Biochemist: The target is a GNAT family acetyltransferase from Clostridia: MLELKDFMPVNFLKKEKFTGSHNGMRFRMEKLDLDGEDGPRLGVTIWPEPYGYDATPEEEKEQQILSFDADGIAKGVDWLNEQFEGQKARWKAVSRG

The starting design is a 76-residue minibinder: SPPLSVAEALAIIRGNPRMRALFDRFKAFFAELADDEDGARTSLRQIVLMALEQYYDEAGPNTHEVRRIVERFFLQ

Co-folded model of the target and the binder:
Amino acid sequence: MLELKDFMPVNFLKKEKFTGSHNGMRFRMEKLDLDGEDGPRLGVTIWPEPYGYDATPEEEKEQQILSFDADGIAKGVDWLNEQFEGQKARWKAVSRG
Amino acid sequence: SPPLSVAEALAIIRGNPRMRALFDRFKAFFAELADDEDGARTSLRQIVLMALEQYYDEAGPNTHEVRRIVERFFLQ
């Protein structure tokens, strides 16, 4: 299970992306500047191993858009855990363990 | 394969200009490599991990070597 304490805070995400893996599921949290919106949003993206974000086809990526604040990050971690459990066969097929 | 130590991962990072640039950026953000061995290892390990993970995301279709490095470092 992914835990909020292992994720980066808003001040980190203002400048950088946070990326990692969980048992076959790759993920990335990043600041998004969406057209027509006041201020940034939090993008949380998942895709299967074995490739990184740039090498993975867009059709394999799924994204959740959340508020760019501590609450959005916490909800993002919840969403990551939901997607991990909800698509377990997908991640197991590419996972090493 | 056995887990990679922080020192071994650092050697890999220092030998790769793109990994090194990522590491230096994250290090500057956290504003430290503490002289305290325990504190430095905790902070250094996190910076190393973040640099390797970001490099993995930016790697092209030939990412199998990078994936192995990241997996070995995570397996500690």

Structural biologist: All the structures and binding changes here are computed predictions, not measurements.

Biochemist: In the binder, Glu71 forms a salt bridge with target Arg96 and lies near the like-charged Glu49. True or false: E71R binds less tightly than the starting design, our baseline.

Structural biologist: False; it is predicted to bind more tightly. Arg71 pairs with target Glu49 and hydrogen-bonds to the Ser95 backbone. Turning repulsion into attraction probably outweighs losing the Arg96 bridge. This becomes the baseline.

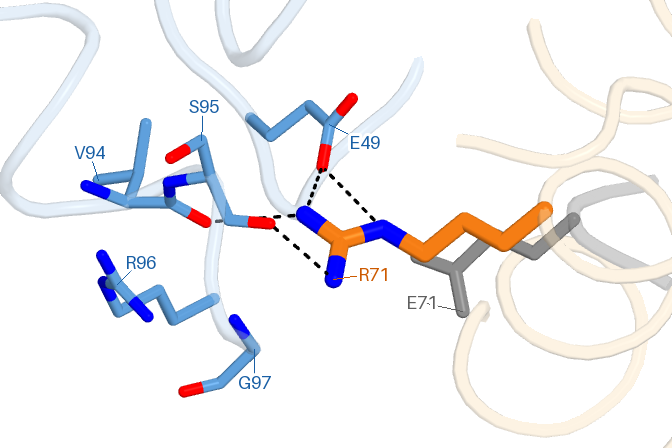
E71R near target Glu49, Ser95 and Arg96, with the old side chain gray, the new one orange and target residues blue. In every panel, a dashed line is a polar contact in that particular model; some don't hold up in repeat predictions, and the text doesn't count them.

Biochemist: Binder Asp57 forms a salt bridge with target Arg26, hydrogen-bonds to Thr19 and rests against Trp47 and Tyr53. Binder Arg67 pairs with target Glu49 and bonds to the Val94 backbone. Is it correct that D57W+R67F outperforms the baseline?

Structural biologist: Incorrect; predicted binding is far weaker, and the binder cannot be placed reliably. Losing the charge pairs may be responsible, but I can't separate the substitutions.

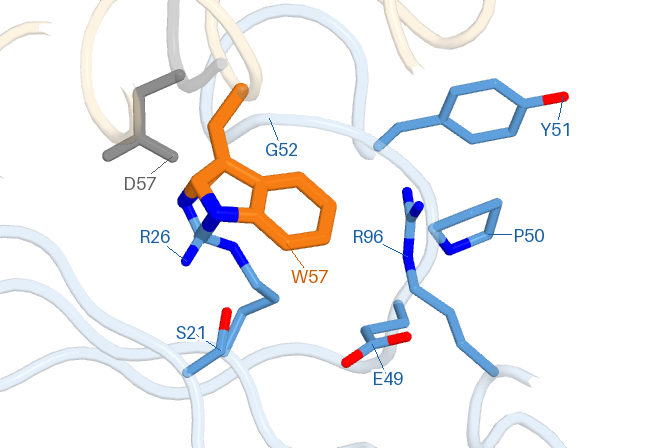
D57W, shown with target Arg26, Glu49, Pro50 and Tyr51.

Biochemist: Binder Glu53 lies against target Thr19 and Gly20 and, like Asp57, pairs with target Arg26. Would E53Y+D57L outcompete the baseline?

Structural biologist: No, it is expected to lose. The new Tyr53 only grazes target Ser21, while Leu57 meets target Thr19, Gly20 and Arg26. The binder shifts, and its Arg25 loses a salt bridge to target Glu16. Removing both acids beside Arg26 plausibly loosens an anchor.

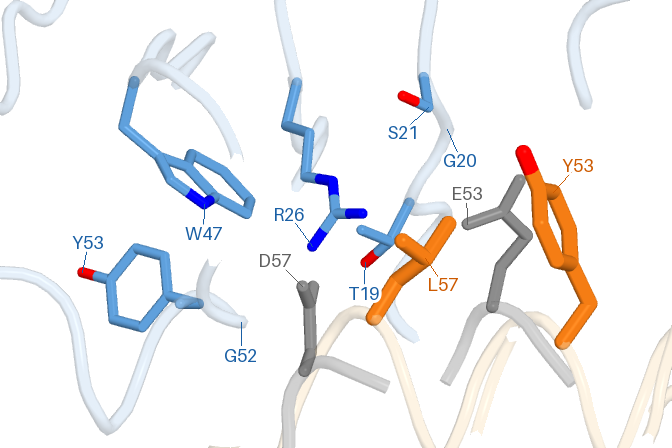
E53Y+D57L beside target Thr19, Gly20, Ser21 and Arg26.

Biochemist: E53Q+Y56A changes that same glutamate and binder Tyr56, which lies against target Arg26 and Pro50 through Gly52, bonding to the Pro50 backbone. Does it outperform the baseline?

Structural biologist: No, it falls far behind in the prediction, with no trustworthy arrangement to inspect. Giving up a charge and a broad aromatic surface together may leave too little holding this patch.

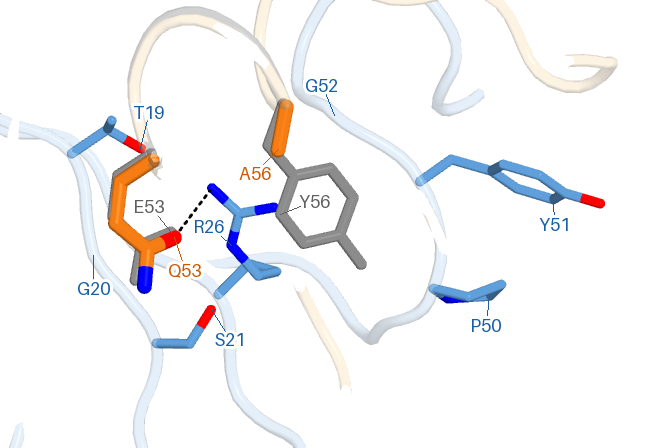
E53Q+Y56A near target Thr19, Arg26, Pro50 and Tyr51.

Biochemist: D38Q+Y56W replaces that tyrosine and binder Asp38, which just brushes target Pro9. What is your best estimate: does it strengthen, weaken or preserve binding?

Structural biologist: It strengthens predicted binding, so both substitutions carry forward. Trp56 keeps the bond to target Pro50 and packs against it, Arg26 and Glu49. Gln38 skims target Phe7, Met8 and Pro9, and binder Glu53 gains a hydrogen bond to target Ser21. The larger ring may fit better, though either substitution could contribute.

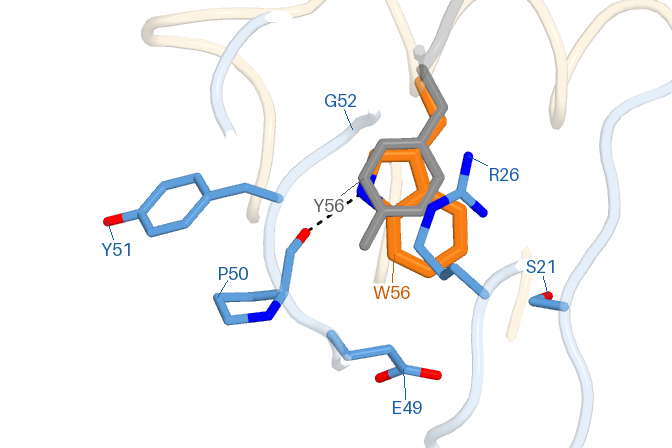
Y56W beside target Ser21, Arg26, Glu49 and Pro50.

Biochemist: Binder Thr63 rests against target Tyr51. True or false: T63L binds less tightly than the baseline.

Structural biologist: True, as modelled. Leu63 still meets Tyr51, but hydrogen bonds disappear between binder Glu37 and target Asn11, and between binder Glu53 and target Arg26. The bigger side chain may nudge the interface, although the local contact doesn't explain the decline.

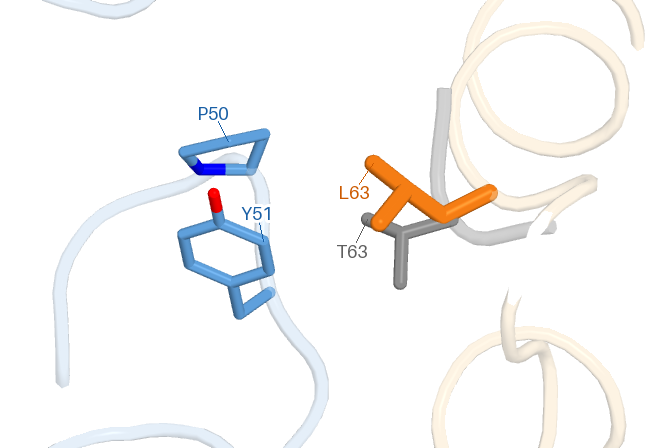
T63L next to target Pro50 and Tyr51.

Biochemist: Binder Arg67 touches target Pro50 besides engaging Glu49 and Val94. Is it correct to say that R67E outperforms the baseline?

Structural biologist: Incorrect; its computed binding is much weaker. Glu67 still touches Pro50 but puts a negative charge beside Glu49, and binder Arg71 loses its hold on target Ser95. Repulsion in place of a salt bridge is the likely cause.

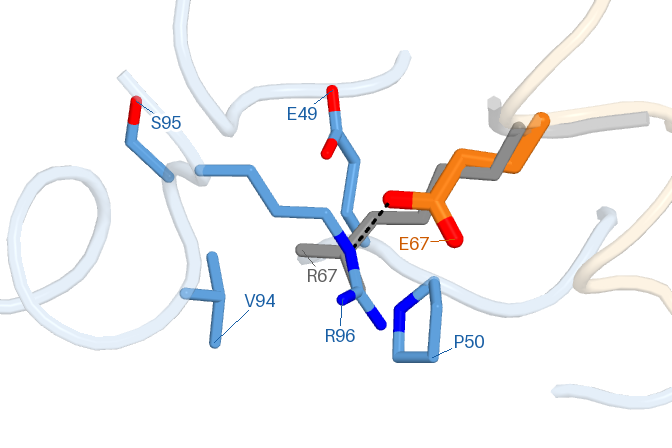
R67E near target Glu49, Pro50, Val94 and Ser95.

Biochemist: In the binder's second helix, Arg25 pairs with target Glu16. Would R25E outcompete the baseline?

Structural biologist: No, it is predicted to lose by a wide margin. No dependable complex emerges, so I can only infer that an acid facing Glu16 repels where arginine attracts.

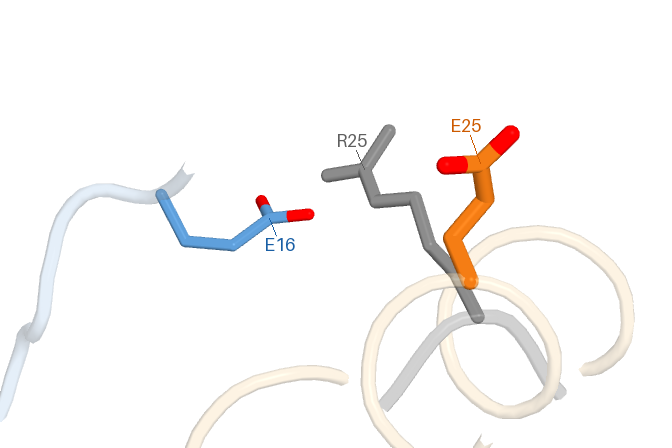
R25E laid onto the baseline's pose beside target Glu16.

Biochemist: Binder Gln54 lightly touches target Lys17 and Thr19, while Asp57 has its polar links to target Thr19 and Arg26. Does Q54Y+D57F outperform the baseline?

Structural biologist: No, they perform alike in the prediction, and the baseline stays. Both new rings lie against target Lys17 and Thr19, and Phe57 also reaches target Arg28, Trp47 and Tyr53. Added packing may repay the lost salt bridge, so Asp57 is replaceable, at least alongside Q54Y.

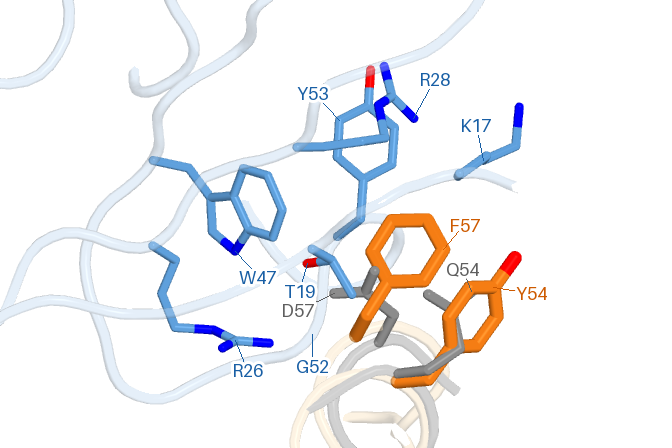
Q54Y+D57F among target Lys17, Thr19, Arg28, Trp47 and Tyr53.

Biochemist: R25P+R71A replaces binder arginines paired with target Glu16 and Glu49, respectively. Do you estimate stronger, weaker or unchanged binding?

Structural biologist: Far weaker, by this prediction, with the binder's placement left uncertain. Neither replacement can form a salt bridge, and proline may also disturb the second helix. Their separate costs are unknown.

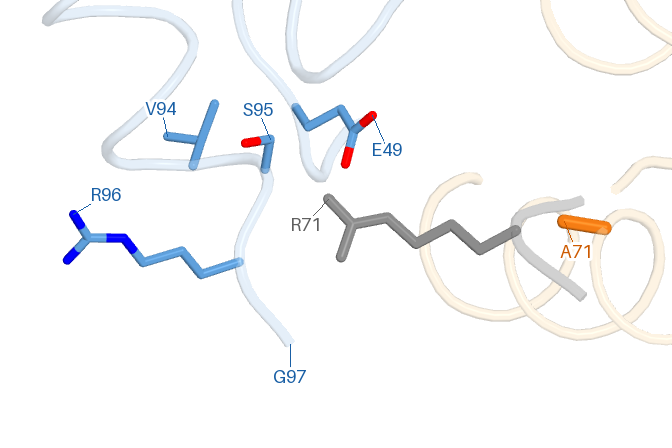
R71A laid onto the baseline's pose near target Glu49, Val94 and Ser95.

Biochemist: Binder Phe30 sits against target Met8 and Phe12. True or false: F30L binds less tightly than the baseline.

Structural biologist: False; modelled binding is tighter, and F30L is kept. Leu30 retains only Phe12, but binder Leu33 now reaches target Asn11 and Phe12, and binder Phe29 reaches target Glu16. A smaller hydrophobic residue probably lets its neighbours settle against the target.

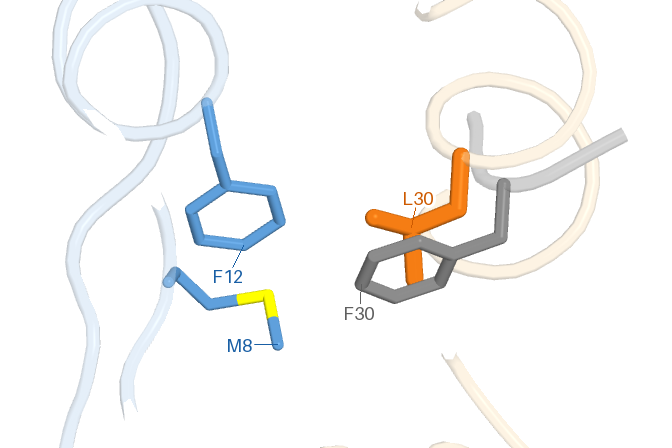
F30L beside target Met8 and Phe12.

Biochemist: Binder Gly39 has no consistent target contact, and Phe74 only grazes target Ser21. Is it correct that G39A+F74K outperforms the baseline?

Structural biologist: Correct, according to the prediction, and this becomes the baseline. Lys74 hydrogen-bonds to the side chain and backbone of Ser21, while Ala39 brushes target Pro9. Binder Gln38 gains a bond to the target's Phe7 backbone, and binder Thr42 meets target Met8. An amine plausibly suits serine better than a phenyl ring does, but alanine may also help by steadying the third helix.

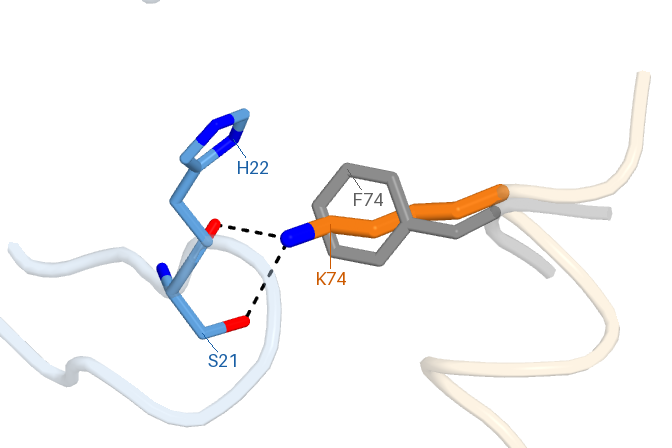
F74K beside target Ser21 and His22.

Biochemist: Binder Leu33 lies against target Asn11 and Phe12. Would L33N outcompete the baseline?

Structural biologist: No, it would be expected to lose. Asn33 hardly reaches Asn11, and binder Leu30 also comes away from target Phe12. A polar amide seems a poor replacement for leucine's nonpolar cover over that ring.

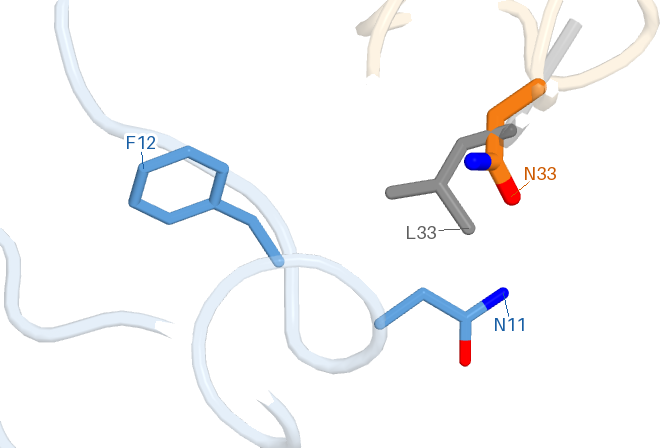
L33N next to target Asn11 and Phe12.

Biochemist: Binder Arg41 makes no lasting target contact, while Gln46 hydrogen-bonds to the target's Asp6 backbone. Does R41K+Q46L outperform the baseline?

Structural biologist: No, predicted binding is similar, so neither is kept. Lys41 stays unengaged, and Leu46 packs against target Asp6 and Met8. That packing may offset the lost hydrogen bond and binder Asp57's reduced contact with target Thr19 and Trp47.

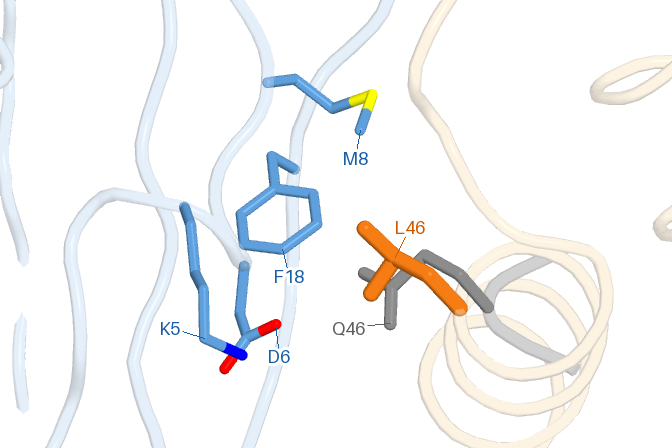
Q46L near target Asp6, Met8 and Phe18.

Biochemist: Binder Leu30 touches target Phe12, and Gln38 engages the target's Phe7 backbone and Pro9. What is your estimate for L30G+Q38A: strengthened, weakened or preserved binding?

Structural biologist: Weakened, as computed. Gly30 has no stable contact, and Ala38 keeps only Pro9. Glycine removes hydrophobic packing and may loosen the helix, though this pair alone can't assign the loss.

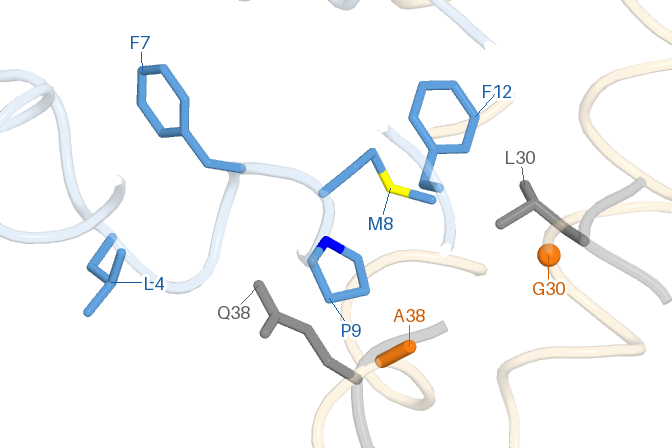
L30G+Q38A near target Phe7, Met8, Pro9 and Phe12.

Biochemist: Q38A+Q54K repeats that alanine and changes binder Gln54, now resting on target Thr19. True or false: it binds less tightly than the baseline.

Structural biologist: False; predicted binding is roughly equal, and the baseline stands. Ala38 again keeps only target Pro9, and Lys54 sits near the like-charged target Arg28. The Gln38 hydrogen bond looks dispensable, which points toward L30G as the previous variant's main liability.

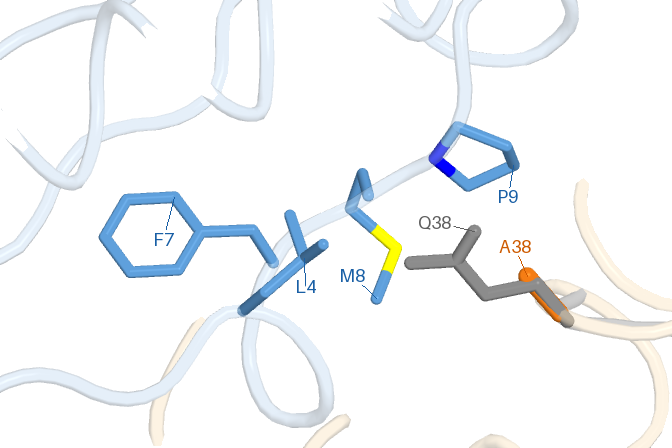
Q38A beside target Phe7, Met8 and Pro9.

Biochemist: Binder Phe29 lies across target Phe12, Lys15 and Glu16. Is it correct that F29R outperforms the baseline?

Structural biologist: Incorrect; they are modelled on par, so Phe29 stays. Arg29 touches the same residues and adds a salt bridge to Glu16, but repulsion from Lys15 may cancel that benefit.

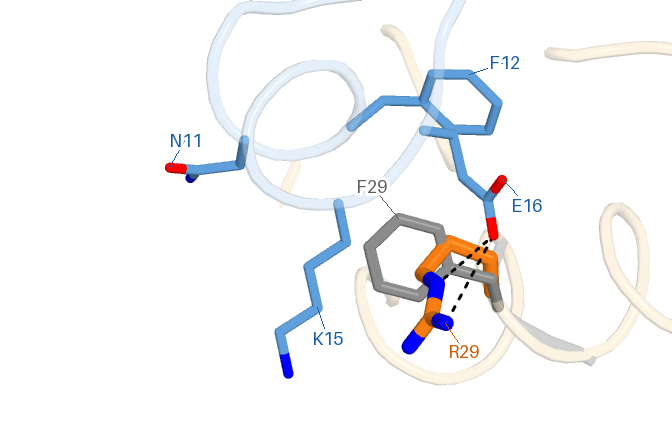
F29R beside target Phe12, Lys15 and Glu16.

Biochemist: F29R+T63P also replaces binder Thr63, which now bonds to the target's Pro50 backbone and touches Tyr51. Would it outcompete the baseline?

Structural biologist: Plausibly not; they are predicted to be evenly matched. Arg29 behaves as before, while Pro63 gives up the hydrogen bond and packs against Pro50 and Tyr51. Compact proline may fit where leucine does less well. Neither substitution is carried forward.

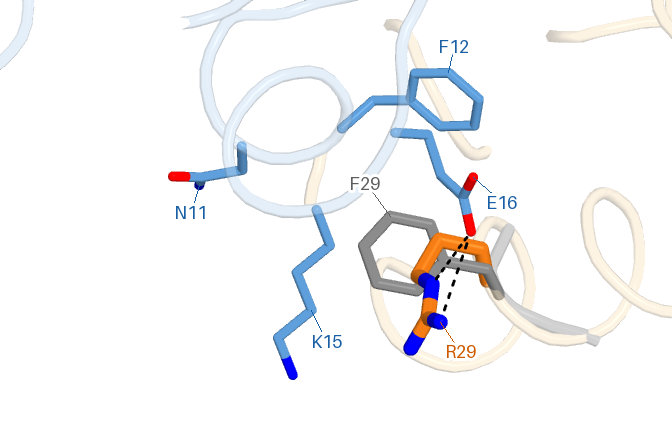
F29R, from F29R+T63P, near target Phe12, Lys15 and Glu16.

Biochemist: Which design ranks best overall?

Structural biologist: The one carrying F30L+D38Q+G39A+Y56W+E71R+F74K, with a confidently modelled interface and far better predicted binding than the start. Its sequence is: SPPLSVAEALAIIRGNPRMRALFDRFKAFLAELADDEQAARTSLRQIVLMALEQYWDEAGPNTHEVRRIVRRFKLQ

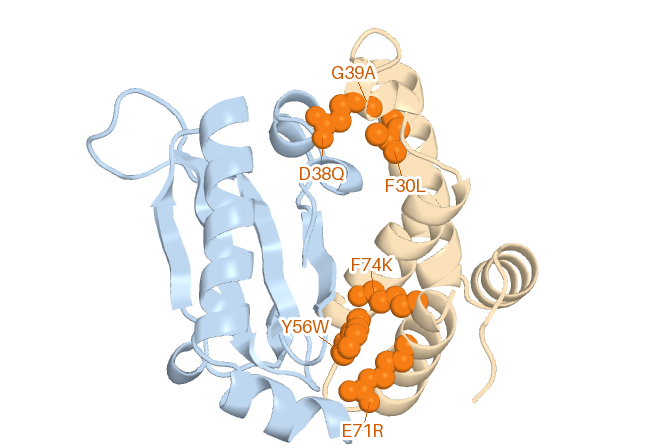
The final complex, with the target pale blue, the binder pale orange and side chains that differ from the start as orange spheres.

Biochemist: What does this target want from a binder?

Structural biologist: The predictions favor matched charges: binder Arg25 opposite target Glu16, and binder Arg67 and Arg71 around target Glu49. Target Arg26 is met by binder Glu53 and Asp57, although phenylalanine at 57 is tolerated alongside tyrosine at 54. A large aromatic at binder position 56, against target Pro50, and a hydrogen-bond donor at 74, facing target Ser21, also look favorable, though neither is tested alone.

Around target Phe12, they favor nonpolar packing from binder Phe26, Phe29 and Met50, with leucines at 30 and 33. Binder positions 29, 38, 46 and 54 allow some variation, and 63 appears to prefer a compact residue. They argue against acids at 25, 67 or 71, asparagine at 33, leucine at 63 and probably glycine at 30, and against giving up Glu53 together with either Asp57 or the ring at 56.